# Reading a nanobody interface with a RelE/ParE family toxin

The target is a type II toxin-antitoxin system RelE/ParE family toxin from Bifidobacterium.

Target sequence: MIEPSATDWFYMDIERLRRYKPMLAESVYDLLDNHLAEYGGVPVECDPHRLKIGNGCLSGYMECHVESDVLLIYRVVGSRVLVVRLCTHWELYMCRFDPYAWPDPSVEAAEKAAHHMTDERIEATLFEDA

Starting nanobody, numbered sequentially rather than by an antibody scheme: QVQLVESGGGLVQPGGSLRLSCAASGFFIELRGMNWVRQPPGKGLEWVSGISNDGSSTTYADSVEGRFTIIRDNDKKMVYLQMTSLKTEDTAVYYCAREVNKGGRRLIDLSFVEGQGTQVTVSS

Computed backbone of the complex, before any changes:
């Protein structure tokens, strides 16, 4: 039997996502109820990866894609499932999260350009390849 | 699977008190608002009280405000309804229900109100 739990960070994240795009927040609840709480996994189309160990603030956790730039960070140990964060790739890379507002994509794009970062390099830094 | 199990009902006299419990499993209760609803004999469901996911906001139907208190304990996966100054009109089967978000609106998920609930009977 799955034992689901969530962090206070996840609560802040799902609330800021709901304010930004409420239909995406509904998709997150569907993923939680019908997959993580049910069998401790996610659909293959969510493209799950493990975060690299020793690289950033959430190393060793699992991630999956709710959509292309909405990441769910979670951990499964036996029957225990912990959902930790919802964030963008850039937030995860910078380890910096606004508690109230979902990031503006145009602001993130400008910041990535200023740091000379591409999405491909960000993903290579964050995720273990399968 | 989602389960909500109510308990703590009973027979009390008018003016009495009861504390109802709702044990939740199979979902992330700490991420959802929770509610109590009741069904008086021969009547439809009526909403009683709601509480936000972190417990910071509580709401009550006019008929129970000042007499009932909704409480949650996310660590224990529990929701409670502390009832005082009970009246015969409070006689009903009580159910807990989770809030869901559908079409950008927060709604009460009544799909699990088909369980046994917990019977509260207030009579002299």
């Amino acid at each position: 039997m799955i034992e689901p739990s969530a962090t206070d960070w996840f609560y802040m994240d799902i609330e800021r996502l709901r304010r930004y795009k409420p239909m995406l927040a509904e998709s997150v609840y569907d993923l939680l109820d019908n997959h993580l709480a049910e069998y401790g996994g996610v659909p293959v189309e969510c493209d799950p990866h493990r975060l690299k160990i020793g690289n950033g603030c959430l190393s060793g956790y699992m991630e999956c894609h709710v959509e292309s730039d909405v990441l769910l960070i979670y951990r499964v140990v036996g029957s225990r499932v912990l959902v930790v964060r919802l964030c963008t790739h850039w937030e995860l890379y910078m380890c910096r999260f606004d508690p109230y507002a979902w990031p503006d994509p145009s602001v993130e794009a400008a910041e990535k350009a200023a740091h000379h970062m591409t999405d491909e390099r960000i993903e290579a830094t964050l995720f273990e390849d399968a | 699977q989602v389960q909500l199990v109510e308990s703590g009902g009973g027979l009390v006299q008018p003016g009495g008190s009861l504390r109802l419990s709702c044990a939740a499993s199979g979902f992330f209760i700490e991420l959802r608002g929770m509610n109590w609803v009741r069904q008086p004999p021969g009547k439809g469901l009526e909403w009683v009280s709601g509480i936000s996911n972190d417990g910071s906001s509580t709401t009550y139907a006019d008929s129970v405000e000042g007499r009932f208190t909704i409480i949650r304990d996310n660590d224990k996966k529990m929701v409670y309804l502390q009832m005082t100054s009970l009246k015969t009109e409070d006689t009903a089967v009580y159910y807990c229900a989770r809030e869901v978000n559908k079409g950008g609106r927060r709604l009460i998920d009544l799909s699990f109100v088909e369980g046994q609930g917990t019977q509260v009977t207030v009579s002299s």

Every structure and effect described here comes from a computed prediction of the interface, not from measurement.

## The binding loops and the surface they face

Problem: What does the replacement K102L do to the starting nanobody?

Solution: It is predicted to be harmless. Both lysine and leucine only graze the target's Glu26, so there seems little to gain or lose. The starting design remains the incumbent, the best design so far and the parent of the next mutant.

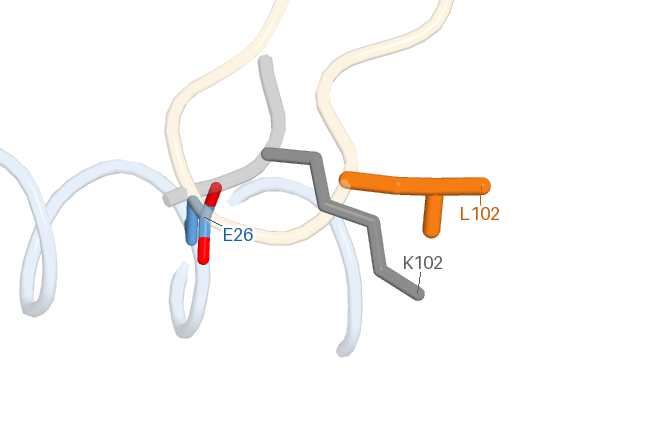
K102L beside target Glu26, with the old side chain in gray, the new one in orange and target residues in blue. Only one of the repeated predictions is pictured each time, with dashes for its possible hydrogen bonds; the discussion ignores those that don't recur across predictions.

Problem: How does the shorter acid in E30D fare?

Solution: Computed binding goes down. The binder's Glu30 rests against target Ser5 and Ala6 and hydrogen-bonds to the Ala6 backbone. The mutant cannot be placed reliably, so it is only a guess that reach matters in this version of the loop.

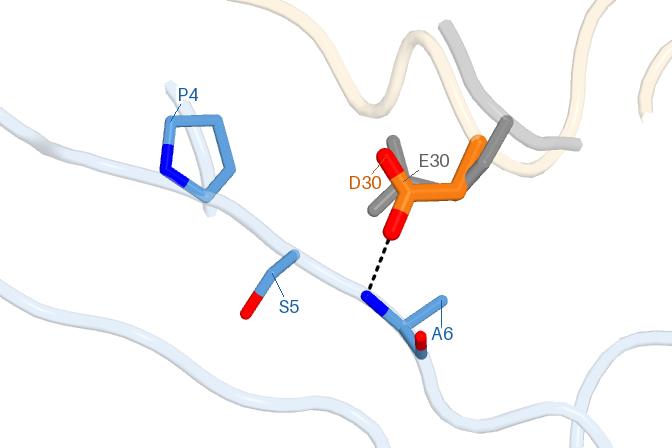
E30D with target Pro4, Ser5 and Ala6.

Problem: What happens with G26W+R32M+D54G+R106Y?

Solution: Predicted affinity decreases. In the incumbent, Arg32 lies against target Tyr29 and forms a salt bridge with Asp33, while binder Arg106 pairs with target Glu15. The binder's Gly26 and Asp54 hardly reach the toxin. The mutant removes both arginines and has no dependable pose, but no single replacement can be blamed.

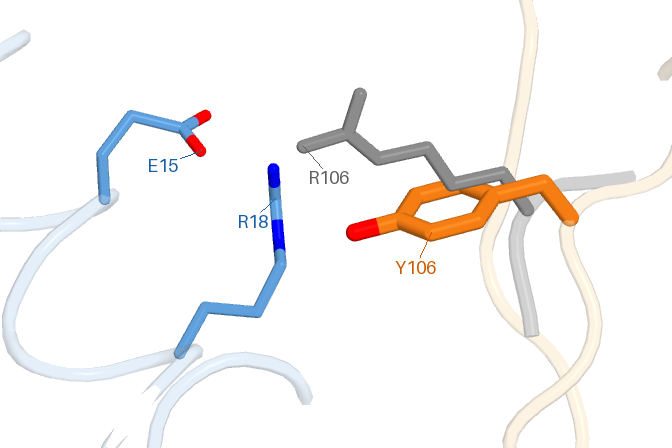
R106Y, overlaid on the incumbent's pose, near target Glu15 and Arg18.

Problem: What is the effect of an aromatic ring at position 31, as in L31F?

Solution: It is predicted to be very harmful. The binder's Leu31 nestles among target Ala6, Phe10 and Tyr11, and its backbone hydrogen-bonds to Tyr29. With phenylalanine, no convincing complex emerges. Both side chains are hydrophobic, which suggests that this pocket also selects for size and shape.

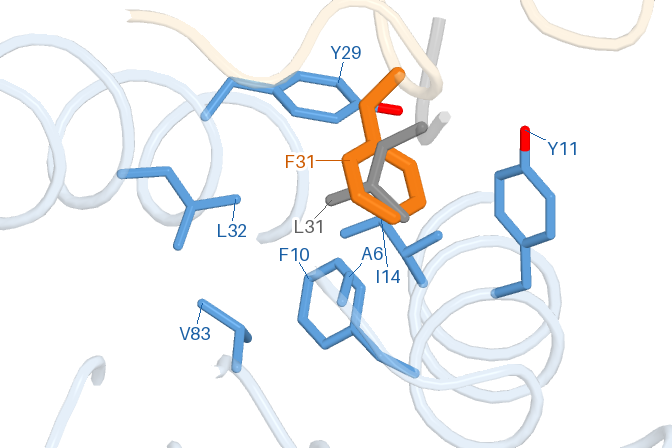
L31F among target residues including Ala6, Phe10, Tyr11 and Tyr29.

Problem: Where does F28Q+L31M+G103R+G104R leave the design?

Solution: Computed binding drops steeply. The binder's Phe28 covers a largely nonpolar target patch of Pro4, Ser5, Leu32, Leu36, Ala37 and Val83, probably a poor home for polar glutamine. The mutant also alters Leu31 and puts arginines in place of two flexible glycines near target Glu26. Its placement is uncertain, and these possible causes cannot be separated.

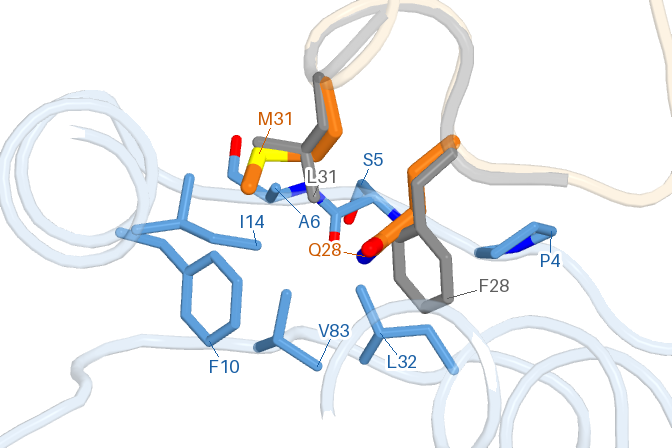
F28Q and L31M, overlaid on the incumbent's pose, with target residues including Pro4, Phe10, Leu32 and Val83.

## Around the target's Tyr29

Problem: What comes of trading a charge for a ring with R32Y?

Solution: Predicted affinity increases, and this mutant becomes the incumbent. The binder's Tyr32 still leans on target Tyr29, and a hydrogen bond to Asp33 takes the place of the salt bridge. Elsewhere, binder Asn101 gains contact with target Tyr29, while binder Glu30 slips off target Ser5. An aromatic neighbor may simply suit this stretch of helix better.

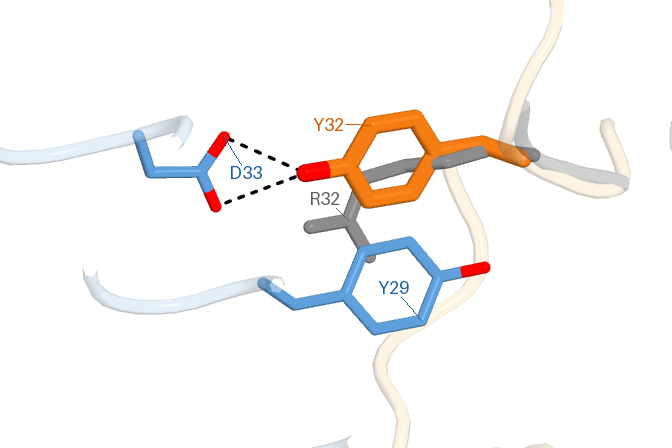
R32Y with target Tyr29 and Asp33.

Problem: With Tyr32 now in the binder, what does K102L do?

Solution: This time computed binding falls sharply. The binder's Lys102 still only brushes target Glu26, yet the leucine mutant has no trustworthy pose. The contacts do not explain this, and it warns that a replacement tolerated in one design may not be tolerated in a close relative.

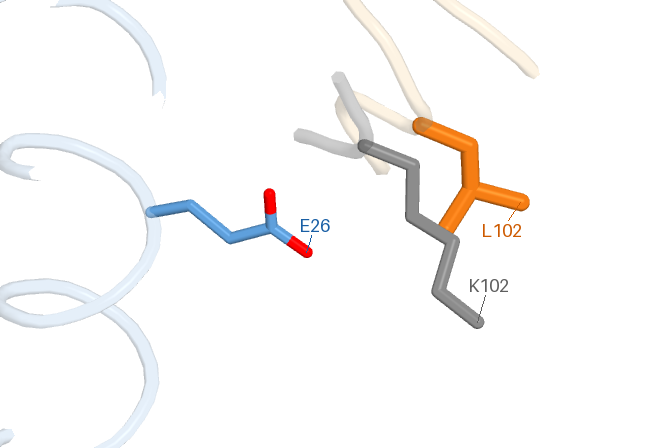
K102L, overlaid on the incumbent's pose, beside target Glu26.

Problem: How does the design respond to N101F?

Solution: Predicted affinity increases greatly, and Phe101 joins Tyr32 in the incumbent. The binder's Asn101 hydrogen-bonds to target Arg18 and touches Tyr29, whereas phenylalanine lies against both. A broad ring plausibly buries enough surface to outweigh the lost hydrogen bond. Meanwhile, binder Glu30 regains target Ser5, and binder Leu31 loses its backbone bond to target Tyr29.

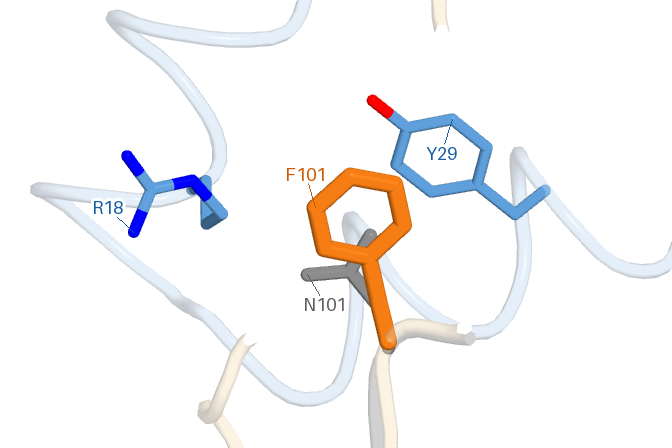
N101F with target Arg18 and Tyr29.

## From the target's Ala6 across to Arg18

Problem: What is the combined effect of I29V+E30D+N53H+R106W?

Solution: The set is predicted to be helpful, and all four replacements are carried forward. The binder's Arg106 pairs with target Glu15 but sits close to the like charge of Arg18. Tryptophan gives up that salt bridge, removes the repulsion and settles against target Arg18 and Tyr29.

Binder His53 keeps the asparagine's hydrogen bond and packing with target Tyr11, and binder position 29 makes no lasting contact either way. Binder Asp30, unfavorable alone earlier, holds target Ala6 but not Ser5, and binder Tyr32 loses its bond to target Asp33. The tryptophan is a tempting explanation, though no mutant isolates it.

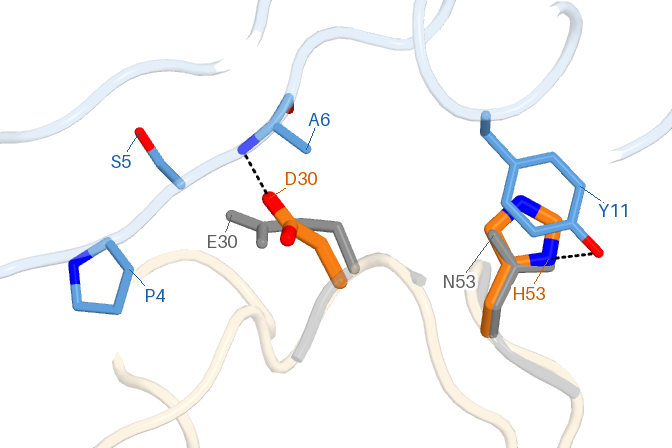
E30D and N53H with target Pro4, Ser5, Ala6 and Tyr11.

Problem: How does D30E+H53R+V100L+W106F compare with this incumbent?

Solution: Computed binding goes far down. The binder's Arg53 stays against target Tyr11 but shifts its hydrogen bond to Tyr29 and forms a salt bridge with Glu15, ending up near the positive Arg18. Binder Phe106 keeps target Arg18 but loses Tyr29, and binder Leu100, like the valine before it, has no stable partner.

The binder's Glu30, Leu31 and Tyr32 recover earlier contacts, while its Gln1 loses a backbone bond to target Glu38. Repulsion and the smaller ring may contribute, but the clearer lesson is that added polar contacts do not guarantee a better prediction.

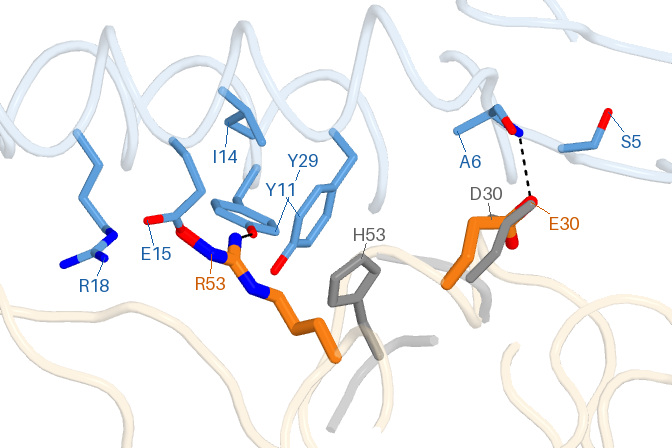
H53R and D30E with target residues including Ala6, Tyr11, Glu15, Arg18 and Tyr29.

Problem: And what of the related set D30E+H53R+F101Y+W106F?

Solution: Predicted affinity decreases. The binder's Phe101, which in the incumbent spans target Arg18, Pro22, Glu26 and Tyr29, becomes a tyrosine that also reaches Ala25 and hydrogen-bonds to the Pro22 backbone. Binder Phe106 keeps both of the tryptophan's partners, and binder Glu30 and Tyr32 regain their links to target Ser5 and Asp33. Binder Arg53 lacks the histidine's hydrogen bond to target Tyr11, a possible cost, but the contacts offer no firm explanation.

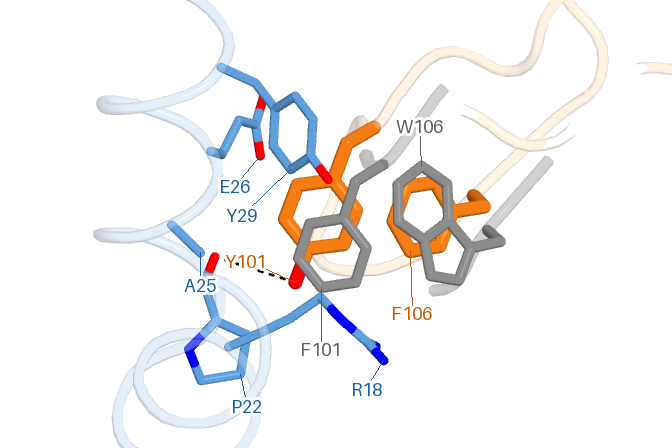
F101Y and W106F with target Arg18, Pro22, Ala25, Glu26 and Tyr29.

## The target's acidic Asp33 and Glu26

Problem: What follows from reversing a charge with R98D?

Solution: The replacement is predicted to be severely harmful. The binder's Arg98 forms a salt bridge with target Asp33, and the mutant finds no well-defined binding position. Aspartate would set one negative charge near another, so repulsion is a likely cause.

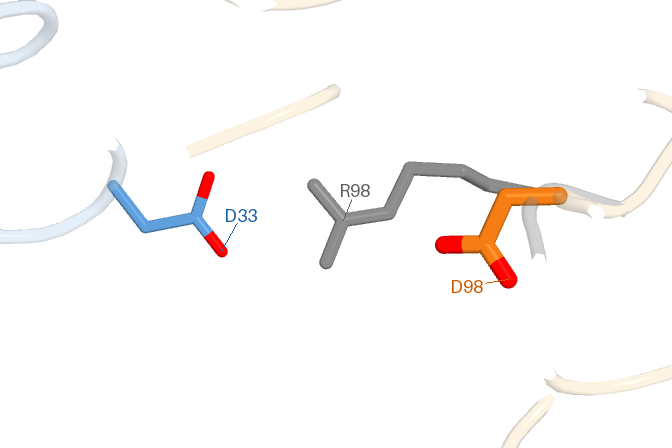
R98D, overlaid on the incumbent's pose, near target Asp33.

Problem: How does G103R affect the design?

Solution: Computed binding holds about level, so the incumbent stays. The binder's Gly103 skims target Glu26, while Arg103 hydrogen-bonds to it through the backbone. The new side chain forms no salt bridge, which may be why its charge adds nothing evident.

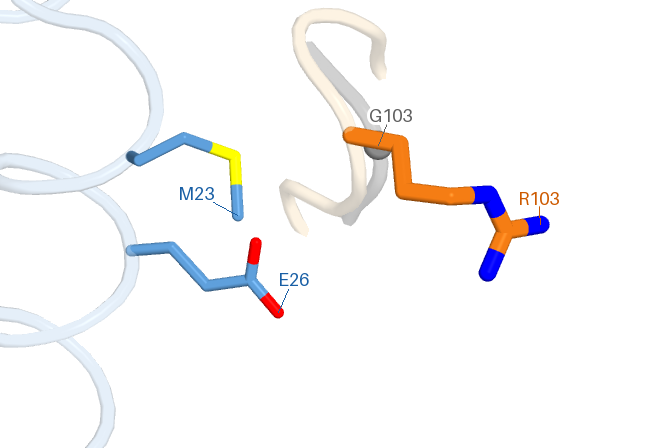
G103R with target Met23 and Glu26.

Problem: What does histidine do at position 98, in R98H?

Solution: It is predicted to be harmless, though it is not adopted. The salt bridge to target Asp33 disappears, and His98 has no persistent contact with the toxin. However, binder Phe27 now touches that aspartate, the backbone of binder Phe28 hydrogen-bonds to it, and binder Leu31 meets target Tyr29. These contacts may compensate. Taken with R98D, this suggests that avoiding an acid matters more than keeping the bridge.

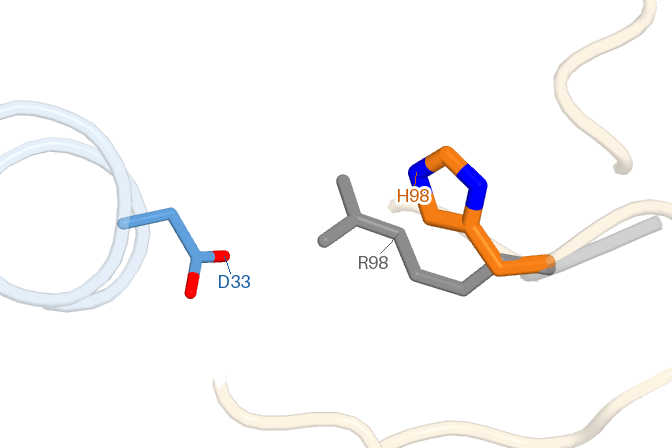
R98H with target Asp33.

## The target's Tyr11 and the neighboring helix face

Problem: What difference does the larger ring of H53W make?

Solution: Predicted affinity is essentially unchanged, and the binder keeps His53. Tryptophan gives up the hydrogen bond to target Tyr11 but stays against its ring and extends to Asp8. The extra packing may roughly repay the lost bond.

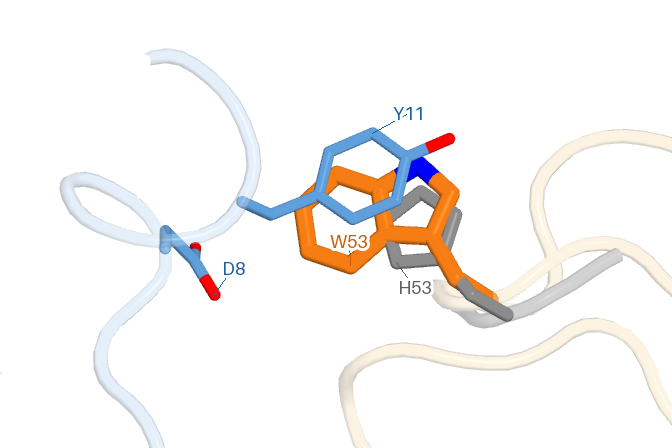
H53W with target Asp8 and Tyr11.

Problem: How does L31R+Y32N+H53V+F101S fare?

Solution: Computed binding goes down dramatically, and the mutant cannot be positioned with any certainty. It puts a charge where binder Leu31 meets target Ala6, Phe10 and Tyr11. It also strips the binder of rings that cover target Tyr11, Tyr29 and the surface around Arg18. Lost nonpolar packing is a reasonable inference, although each replacement's share is unknown.

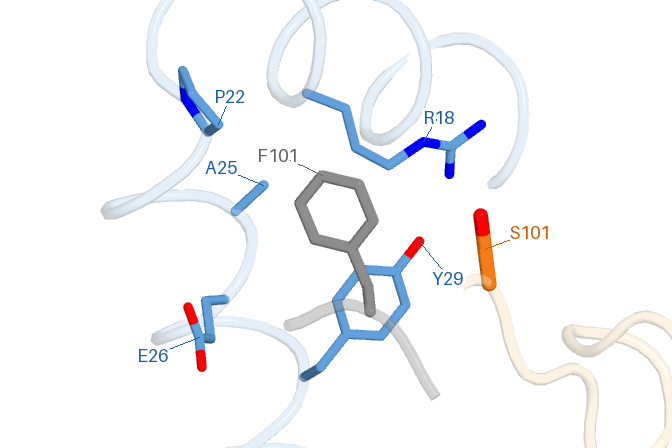
F101S, overlaid on the incumbent's pose, with target Arg18, Pro22, Ala25, Glu26 and Tyr29.

## The whole interface

The best design in the series carries I29V+E30D+R32Y+N53H+N101F+R106W. Its predicted binding is far better than that of the starting nanobody, and its interface is modelled with confidence.

Final sequence: QVQLVESGGGLVQPGGSLRLSCAASGFFVDLYGMNWVRQPPGKGLEWVSGISHDGSSTTYADSVEGRFTIIRDNDKKMVYLQMTSLKTEDTAVYYCAREVFKGGRWLIDLSFVEGQGTQVTVSS

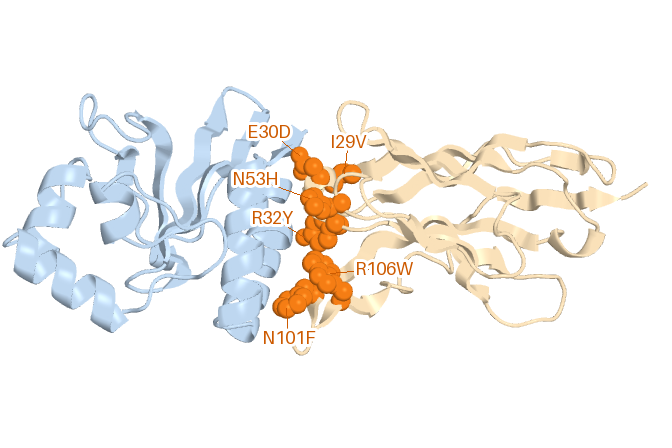
The final complex, with the target in pale blue, the binder in pale orange and the side chains that differ from the start as orange spheres.

The predictions favor aromatic side chains around the target's Arg18 and Tyr29. The binder's Phe101 has the strongest individual support, followed by Tyr32, while Trp106 fits the pattern but arrives only as part of a group. They also favor keeping binder Phe28 on the patch around target Leu32, Leu36 and Val83, and binder Leu31 against target Ala6, Phe10 and Tyr11, although Phe28 is never varied alone.

Polar contacts complete the modelled interface. The binder's Asp30 and Lys77 bond to the target backbone at Ala6 and Pro4, and the backbone of its Gln1 bonds to target Glu38. Binder position 53 accepts histidine or tryptophan against target Tyr11, and position 98 accepts arginine or histidine.

The predictions argue against an acid at binder position 98, phenylalanine at 31, and combinations that make the main nonpolar contacts polar. They also counsel rechecking each replacement in the design that will carry it, since its effect can depend on the rest of the sequence.